# Side-chain replacements in a minibinder against a halobacterial cyclodeaminase/cyclohydrolase

The target was a cyclodeaminase/cyclohydrolase family protein from Halobacteria.

Target sequence: MTLADRTIGEFLENVASNEVTPSGGAVAGISGAMGAALCEMVCIHTLGTEEHADVADEMTDCRDTLAASRRRLLELADDDVRAVDRVQTAFESGDSDRIQKAAKRSTMVPIETAEICLDVVDAAVTVTAKGTQVAVPDAVVGALLAHAALEGSVSTVHANLATIEDPEFVTEMERRAAEMEVAAEEALSQVRANRNW

Starting binder: RKFRPPSKFIIFFIRRLKKLAKKGNKKAEKLAQLLEDFFYTGDEDFLREALEHLDEGSDDFGLSPDVIAVIRRSLERYL

The predicted pose of the binder on its target:
């Protein structure tokens, strides 16, 4: 059973519990997916009117990207739960090589979550600039959610790096996280500039 | 900024210590308190004291020397 098969209420109760998972990484995946859905909705509404025919190709591309992002972010939320379970199993095994492998896997999930969230914020720049004006505020909400999910995912990356001993892996993850944060801030600044109020 | 929350690995260690503390392990209780105080406050004095307790009591936590070594190295990166 996936997290997406649960009701929203069930998911939130599972988060707000004594259980280790779902935790912040899974919540970031779900939050990013909600942000993608809001931006996707604006694309759909824009494509549903003839008055925006001049941006139809761009809205179609954004819609398709955002739909794929929404679906992938839901998968990554499940991946996060599984990666954390593997860290627990590795901890219990007492095997340092298994601990290193599990720690790397638990870092790669939030890295990809952040990358997909960046794709959402990037798409939101176009959606807020060219989408139907009455719906643009919902795309701004979507971008804010995806940006928060990106920042939370980067925080998870940095937390997990403390256990990883491979210096080339650590250096590469730090580089990718820093690049994504800079790119996301620039894109969000453009989204805010595109607000119709 | 280099402040980081605990890794998932460190979280499982703290949970182990709390289980041991509930069973009466005073060394585990103290170590869990120091680690939580460090992560709440950012005060390195708590972490430095935690590392001393880790070294003194490592046989009392039911973990292999390899796991203890990973824990120590992981915690040292917060200094």
């Amino acid at each position: 059973m996936t997290l997406a098969d649960r009701t929203i209420g069930e998911f939130l109760e599972n988060v707000a519990s004594n259980e280790v998972t779902p935790s912040g990484g899974a919540v970031a995946g779900i939050s990013g997916a909600m942000g993608a859905a809001l931006c996707e909705m604006v694309c759909i509404h824009t494509l549903g009117t003839e008055e925006h025919a001049d941006v139809a190709d761009e809205m179609t591309d954004c819609r398709d990207t955002l739909a794929a992002s929404r679906r992938r972010l839901l998968e990554l939320a499940d991946d996060d739960v599984r990666a954390v379970d593997r860290v627990q199993t590795a901890f219990e095994s007492g095997d340092s090589d298994r601990i290193q492998k599990a720690a790397k896997r638990s870092t790669m999930v939030p890295i990809e979550t952040a990358e997909i969230c960046l794709d959402v914020v990037d798409a939101a720049v176009t959606v807020t600039a060219k989408g139907t004006q009455v719906a643009v505020p919902d795309a701004v909400v979507g971008a804010l959610l995806a940006h928060a999910a990106l920042e939370g995912s980067v925080s998870t990356v940095h937390a997990n790096l403390a256990t990883i001993e491979d210096p080339e892996f650590v250096t590469e993850m730090e580089r990718r996280a820093a690049e994504m944060e800079v790119a996301a801030e620039e894109a969000l600044s453009q989204v805010r500039a595109n607000r119709n109020w | 900024r280099k402040f980081r929350p605990p890794s998932k690995f460190i979280i499982f260690f703290i949970r182990r210590l709390k289980k041991l503390a509930k069973k009466g392990n005073k060394k585990a209780e103290k170590l869990a308190q120091l680690l939580e105080d460090f992560f709440y406050t950012g005060d390195e004095d708590f972490l430095r004291e935690a590392l001393e307790h880790l070294d003194e009591g490592s046989d009392d936590f039911g973990l292999s020397p390899d796991v203890i070594a990973v824990i120590r190295r992981s915690l040292e990166r917060y200094l």

All structures and outcomes here were computed predictions, and nothing was measured in a lab.

## Round 1: S7T, K8R and V70I

Binder S7 hydrogen-bonded to target T163. Binder K8 touched target V84 and hydrogen-bonded to S23 and, through its backbone, N160, while binder V70 only grazed the surface. With all three replaced, predicted binding was far weaker.

The variant could not be placed reliably, so its contacts offered no explanation. The starting sequence remained the working design.

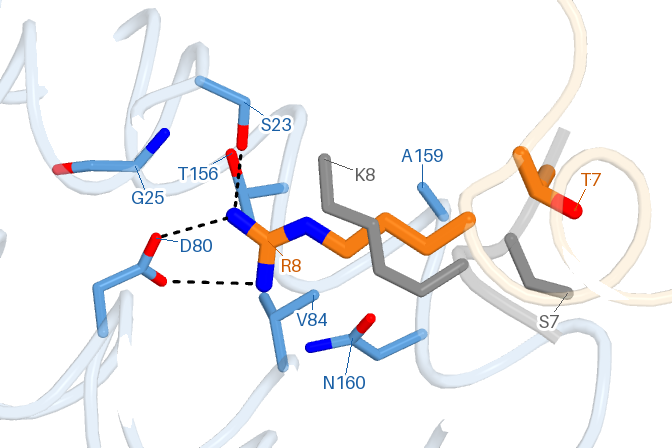
K8R and S7T near target S23, V84 and N160, with old side chains gray, new ones orange and target residues blue. Dashes in these pictures mark polar contacts in a single prediction; the text counts only contacts that most of the models share.

## Round 2: R16H

R16, in the binder's first helix, rested against target F91. Histidine improved the modelled interface and was kept.

H16 still touched F91, and a compact ring may suit that aromatic neighbor better than a long, charged chain. Binder R77 meanwhile lost a hydrogen bond to the backbone of target L161.

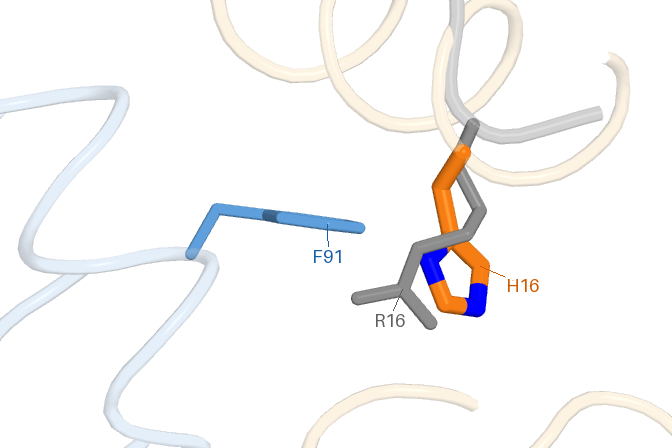
R16H beside target F91.

## Round 3: P5M and S74T

Binder loop residue P5 lay against target A159, and S74 in binder helix 4 brushed target A162 and T163. Predicted affinity was higher, and both replacements were carried forward.

M5 retained the A159 contact, while T74 sat more snugly against A162 and T163. Threonine's added methyl or methionine's reach could have helped, but neither was tested alone.

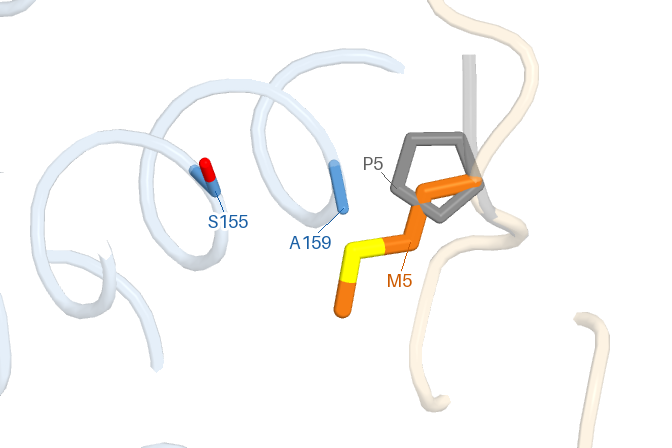
P5M with target S155 and A159.

## Round 4: K8Y, I11V and Y78L

Binder K8 contacted target S23, V84 and N160, while binder I11 and Y78 touched target V20 and A162, respectively. The three replacements gave stronger predicted binding and entered the working design.

Y8 preserved both hydrogen bonds and added packing against target S23 and V87. V11 and L78 kept their partners, although binder R77 lost its bond to the backbone of target I164. Tyrosine plausibly suited this partly polar, partly hydrophobic patch, but its contribution was not isolated.

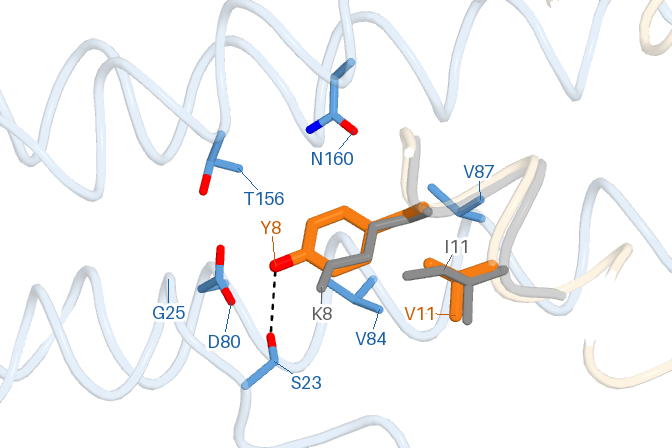
K8Y and I11V with target S23, V84, V87 and N160.

## Round 5: F12M and L78E

Binder F12 spanned target V20, V84, V87, Q88 and F91, and binder L78 covered target A162. The modelled interface deteriorated, so the pair was dropped.

M12 held only Q88 and F91, and E78 scarcely reached A162. Binder Y8 moved its hydrogen bond from target S23 to D80, and binder V11 left target V20. Poorer hydrophobic coverage at either replaced position was a likely cause.

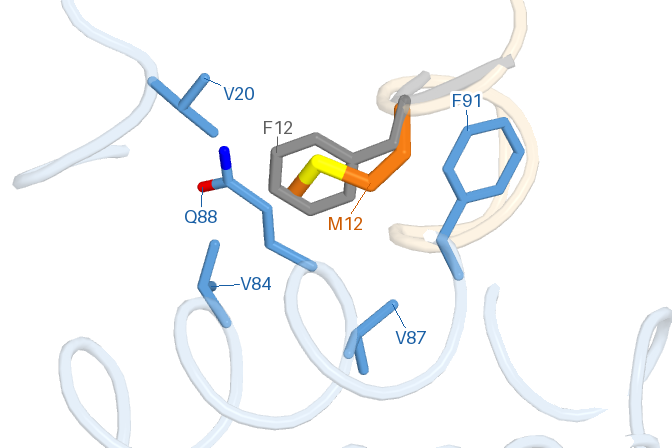
F12M among target V20, V84, V87, Q88 and F91.

## Round 6: R77K

R77 in binder helix 4 leaned on target A162 and hydrogen-bonded to its backbone. Predicted affinity was essentially unchanged, and arginine stayed.

K77 bonded to the backbones of target A162 and I164, and binder T74 gained a bond to target T163. Either long, positive side chain apparently served, and the extra hydrogen bonds brought no clear benefit.

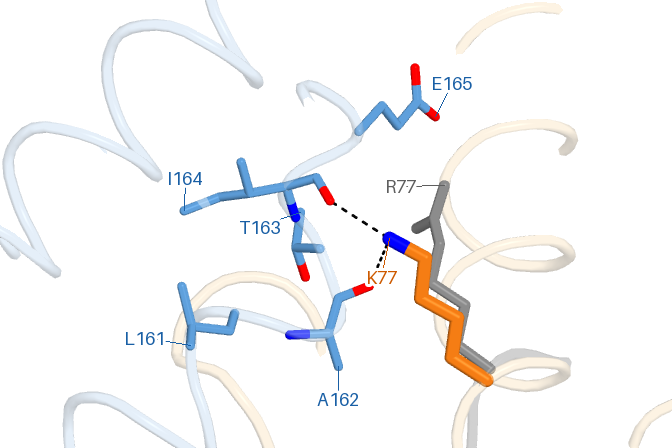
R77K along target residues L161 to E165.

## Round 7: F13M and H16L

Both F13 and H16 in binder helix 1 touched target F91. Replacing them made predicted binding much weaker, and neither change was kept.

M13 still met F91, but L16 hardly did. Binder M5 also lost target S155, T156 and A159, although binder S7 and F9 gained contacts. Removing two rings beside F91 may have shifted how the binder sat.

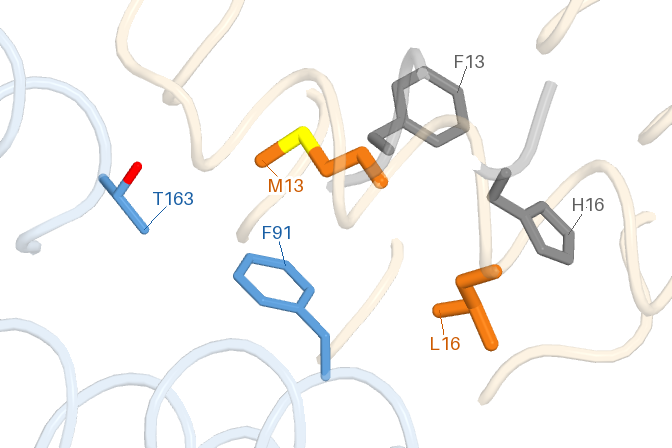
F13M and H16L with target F91 and T163.

## Round 8: P6R

P6, in the loop before binder helix 1, made only glancing contact with target A159. The modelled interface deteriorated sharply with arginine, so proline stayed.

No dependable binding arrangement emerged. Since proline touched so little, its value may have lain in stiffening the loop, though arginine's bulk or charge could also have interfered.

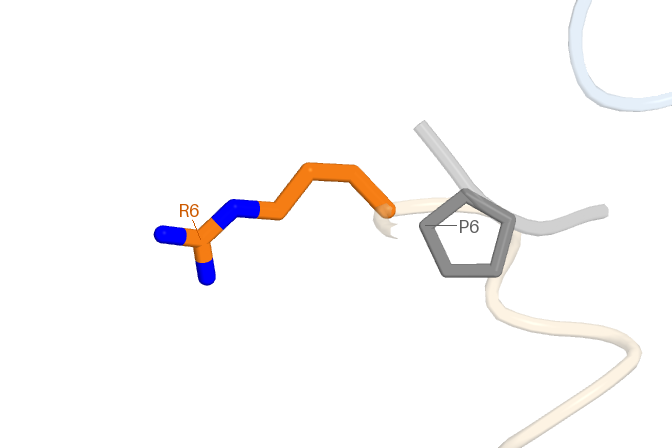
P6R, with no target residue near enough to be drawn.

## Round 9: F9V and R15S

Binder F9 contacted target F91, I99 and T163. Binder R15 lay against target V20 and hydrogen-bonded to the backbone of N18. Predicted binding held about level, leaving the working design as it was.

V9 kept only T163, and S15 had no lasting contact. Binder Y8 gained packing against target N160, and binder T74 a hydrogen bond to T163. These gains may have compensated, or the lost contacts may have mattered little.

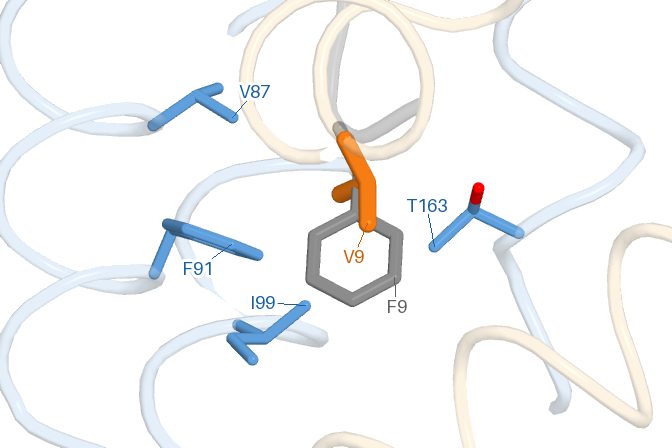
F9V with target V87, F91, I99 and T163.

## Round 10: Y8Q and V67M

Binder Y8 engaged target S23, V84, V87 and N160, while binder V67 sat against target F91 and G94. Predicted affinity came out lower, and both replacements were discarded.

Q8 formed hydrogen bonds to target S106 and N160 but gave up S23 and V87. M67 additionally reached target I99, while binder L63 lost F91. The new contacts possibly failed to make up for the tyrosine ring or the disturbed packing around F91.

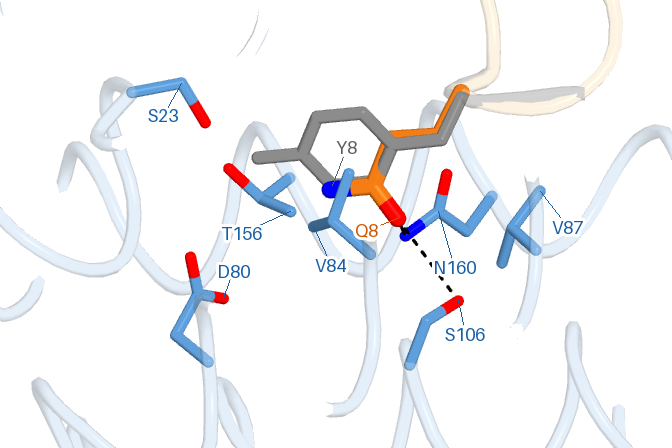
Y8Q among target S23, V84, V87, S106 and N160.

## Round 11: E52K, I68V and V70I

Binder E52 in helix 3 and I68 in helix 4 had no persistent target contact, and V70 skimmed target S96, I99 and T163. The modelled interface neither improved nor deteriorated appreciably, so nothing was carried forward.

I70 settled against S96 and I99, but binder V67 lost target F91, perhaps an even trade. The tolerance of V70I here pointed toward S7T or K8R as the trouble in round 1.

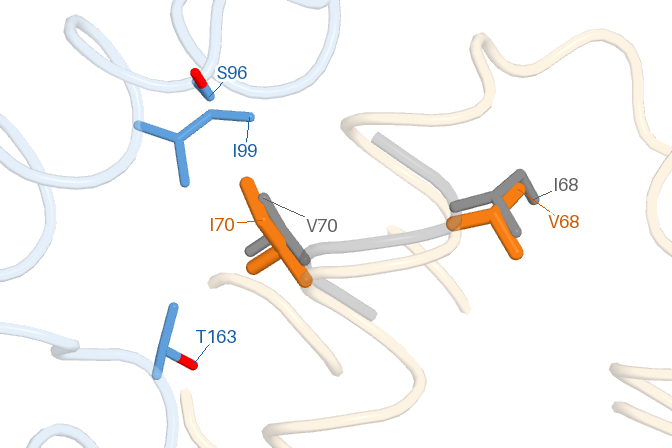
V70I and I68V with target S96, I99 and T163.

## Round 12: P6A and R77I

Binder P6 lightly touched target A159, and binder R77 hydrogen-bonded to the backbone of target A162. Predicted affinity was far lower, and the pair was rejected.

The binder's placement became uncertain. Losing proline again fitted the loop-stiffness explanation, but isoleucine's side chain also cannot donate a hydrogen bond, so either replacement could have been responsible.

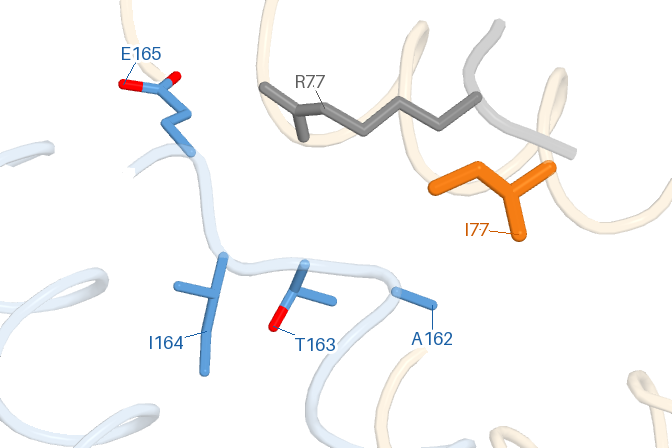
R77I beside target residues A162 to E165.

## Round 13: S64P and T74E

Binder loop residue S64 just reached target G94, and binder T74 nestled against target A162 and T163. Much weaker predicted binding followed, and the working design stood.

There was no trustworthy complex to inspect. Glutamate may have been too long and charged for that close contact, or proline may have distorted the loop.

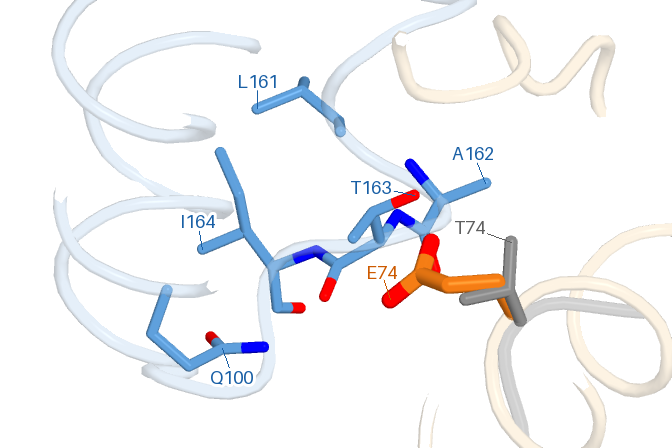
T74E laid onto the earlier design's pose, near target Q100, A162 and T163.

## Round 14: F13L and I71A

Binder F13 touched target F91, whereas I71 in binder helix 4 had no consistent target partner. The modelled interface improved, and both replacements were adopted.

L13 kept the F91 contact and A71 stayed off the target. Binder D66 gained hydrogen bonds to the side chain and backbone of target S96, despite approaching the similarly charged target D95. The smaller side chains may have let helix 4 settle differently.

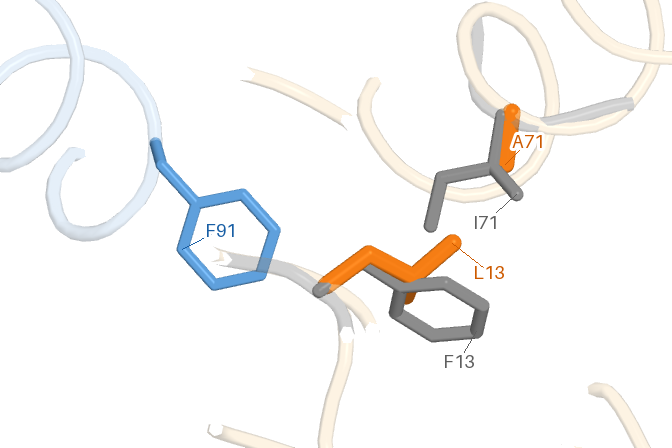
F13L and I71A with target F91.

## Round 15: F9H and V67I

Binder F9 lay against target F91, I99 and T163, and binder V67 against target F91 and G94. With these replacements, predicted affinity was much lower, and neither was retained.

The complex was too uncertain to show new contacts. Valine had been tolerated at position 9, so histidine's polarity seemed a likelier problem than the loss of phenylalanine itself. Crowding at position 67 was also possible, since both larger residues tried there appeared in poorer variants.

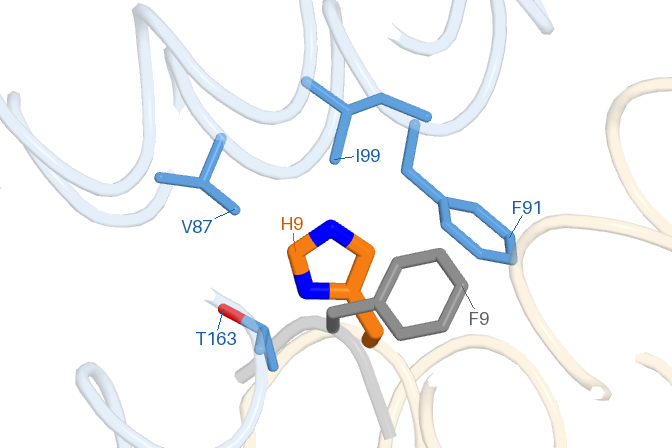
F9H among target V87, F91, I99 and T163.

## The resulting design

The best design came from round 14 and carried P5M, K8Y, I11V, F13L, R16H, I71A, S74T and Y78L. Its complex was modelled with confidence, and its predicted binding was far stronger than the starting binder's.

Final binder: RKFRMPSYFIVFLIRHLKKLAKKGNKKAEKLAQLLEDFFYTGDEDFLREALEHLDEGSDDFGLSPDVIAVARRTLERLL

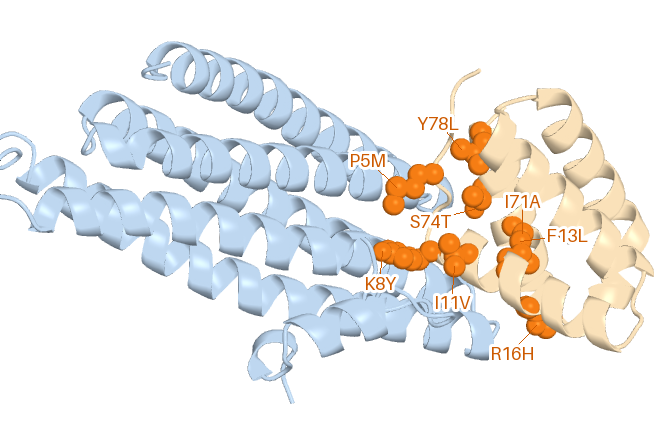
The whole final complex, with the target pale blue, the binder pale orange and side chains that differ from the start as orange spheres.

## What this target wants from a binder

The predictions favored hydrophobic coverage of target V20, V84, V87 and F91, centered on binder Y8 and F12, with tyrosine also hydrogen-bonding to target S23. Around F91, they favored a nonpolar binder residue at 9, leucine at 13, histidine at 16 and valine at 67.

Along target A159 to E165, the preferred binder had methionine at 5, proline at 6, serine at 7, threonine at 74, arginine or lysine at 77 and leucine at 78. Binder R73 formed a salt bridge with target E165 but was never varied.

The clearest thing to avoid was replacing binder P6. Less certainly, because they came in combinations, the predictions disfavored losing the rings at binder positions 8, 12 or 16, histidine at 9, extra bulk at 67, isoleucine at 77 and glutamate at 74 or 78.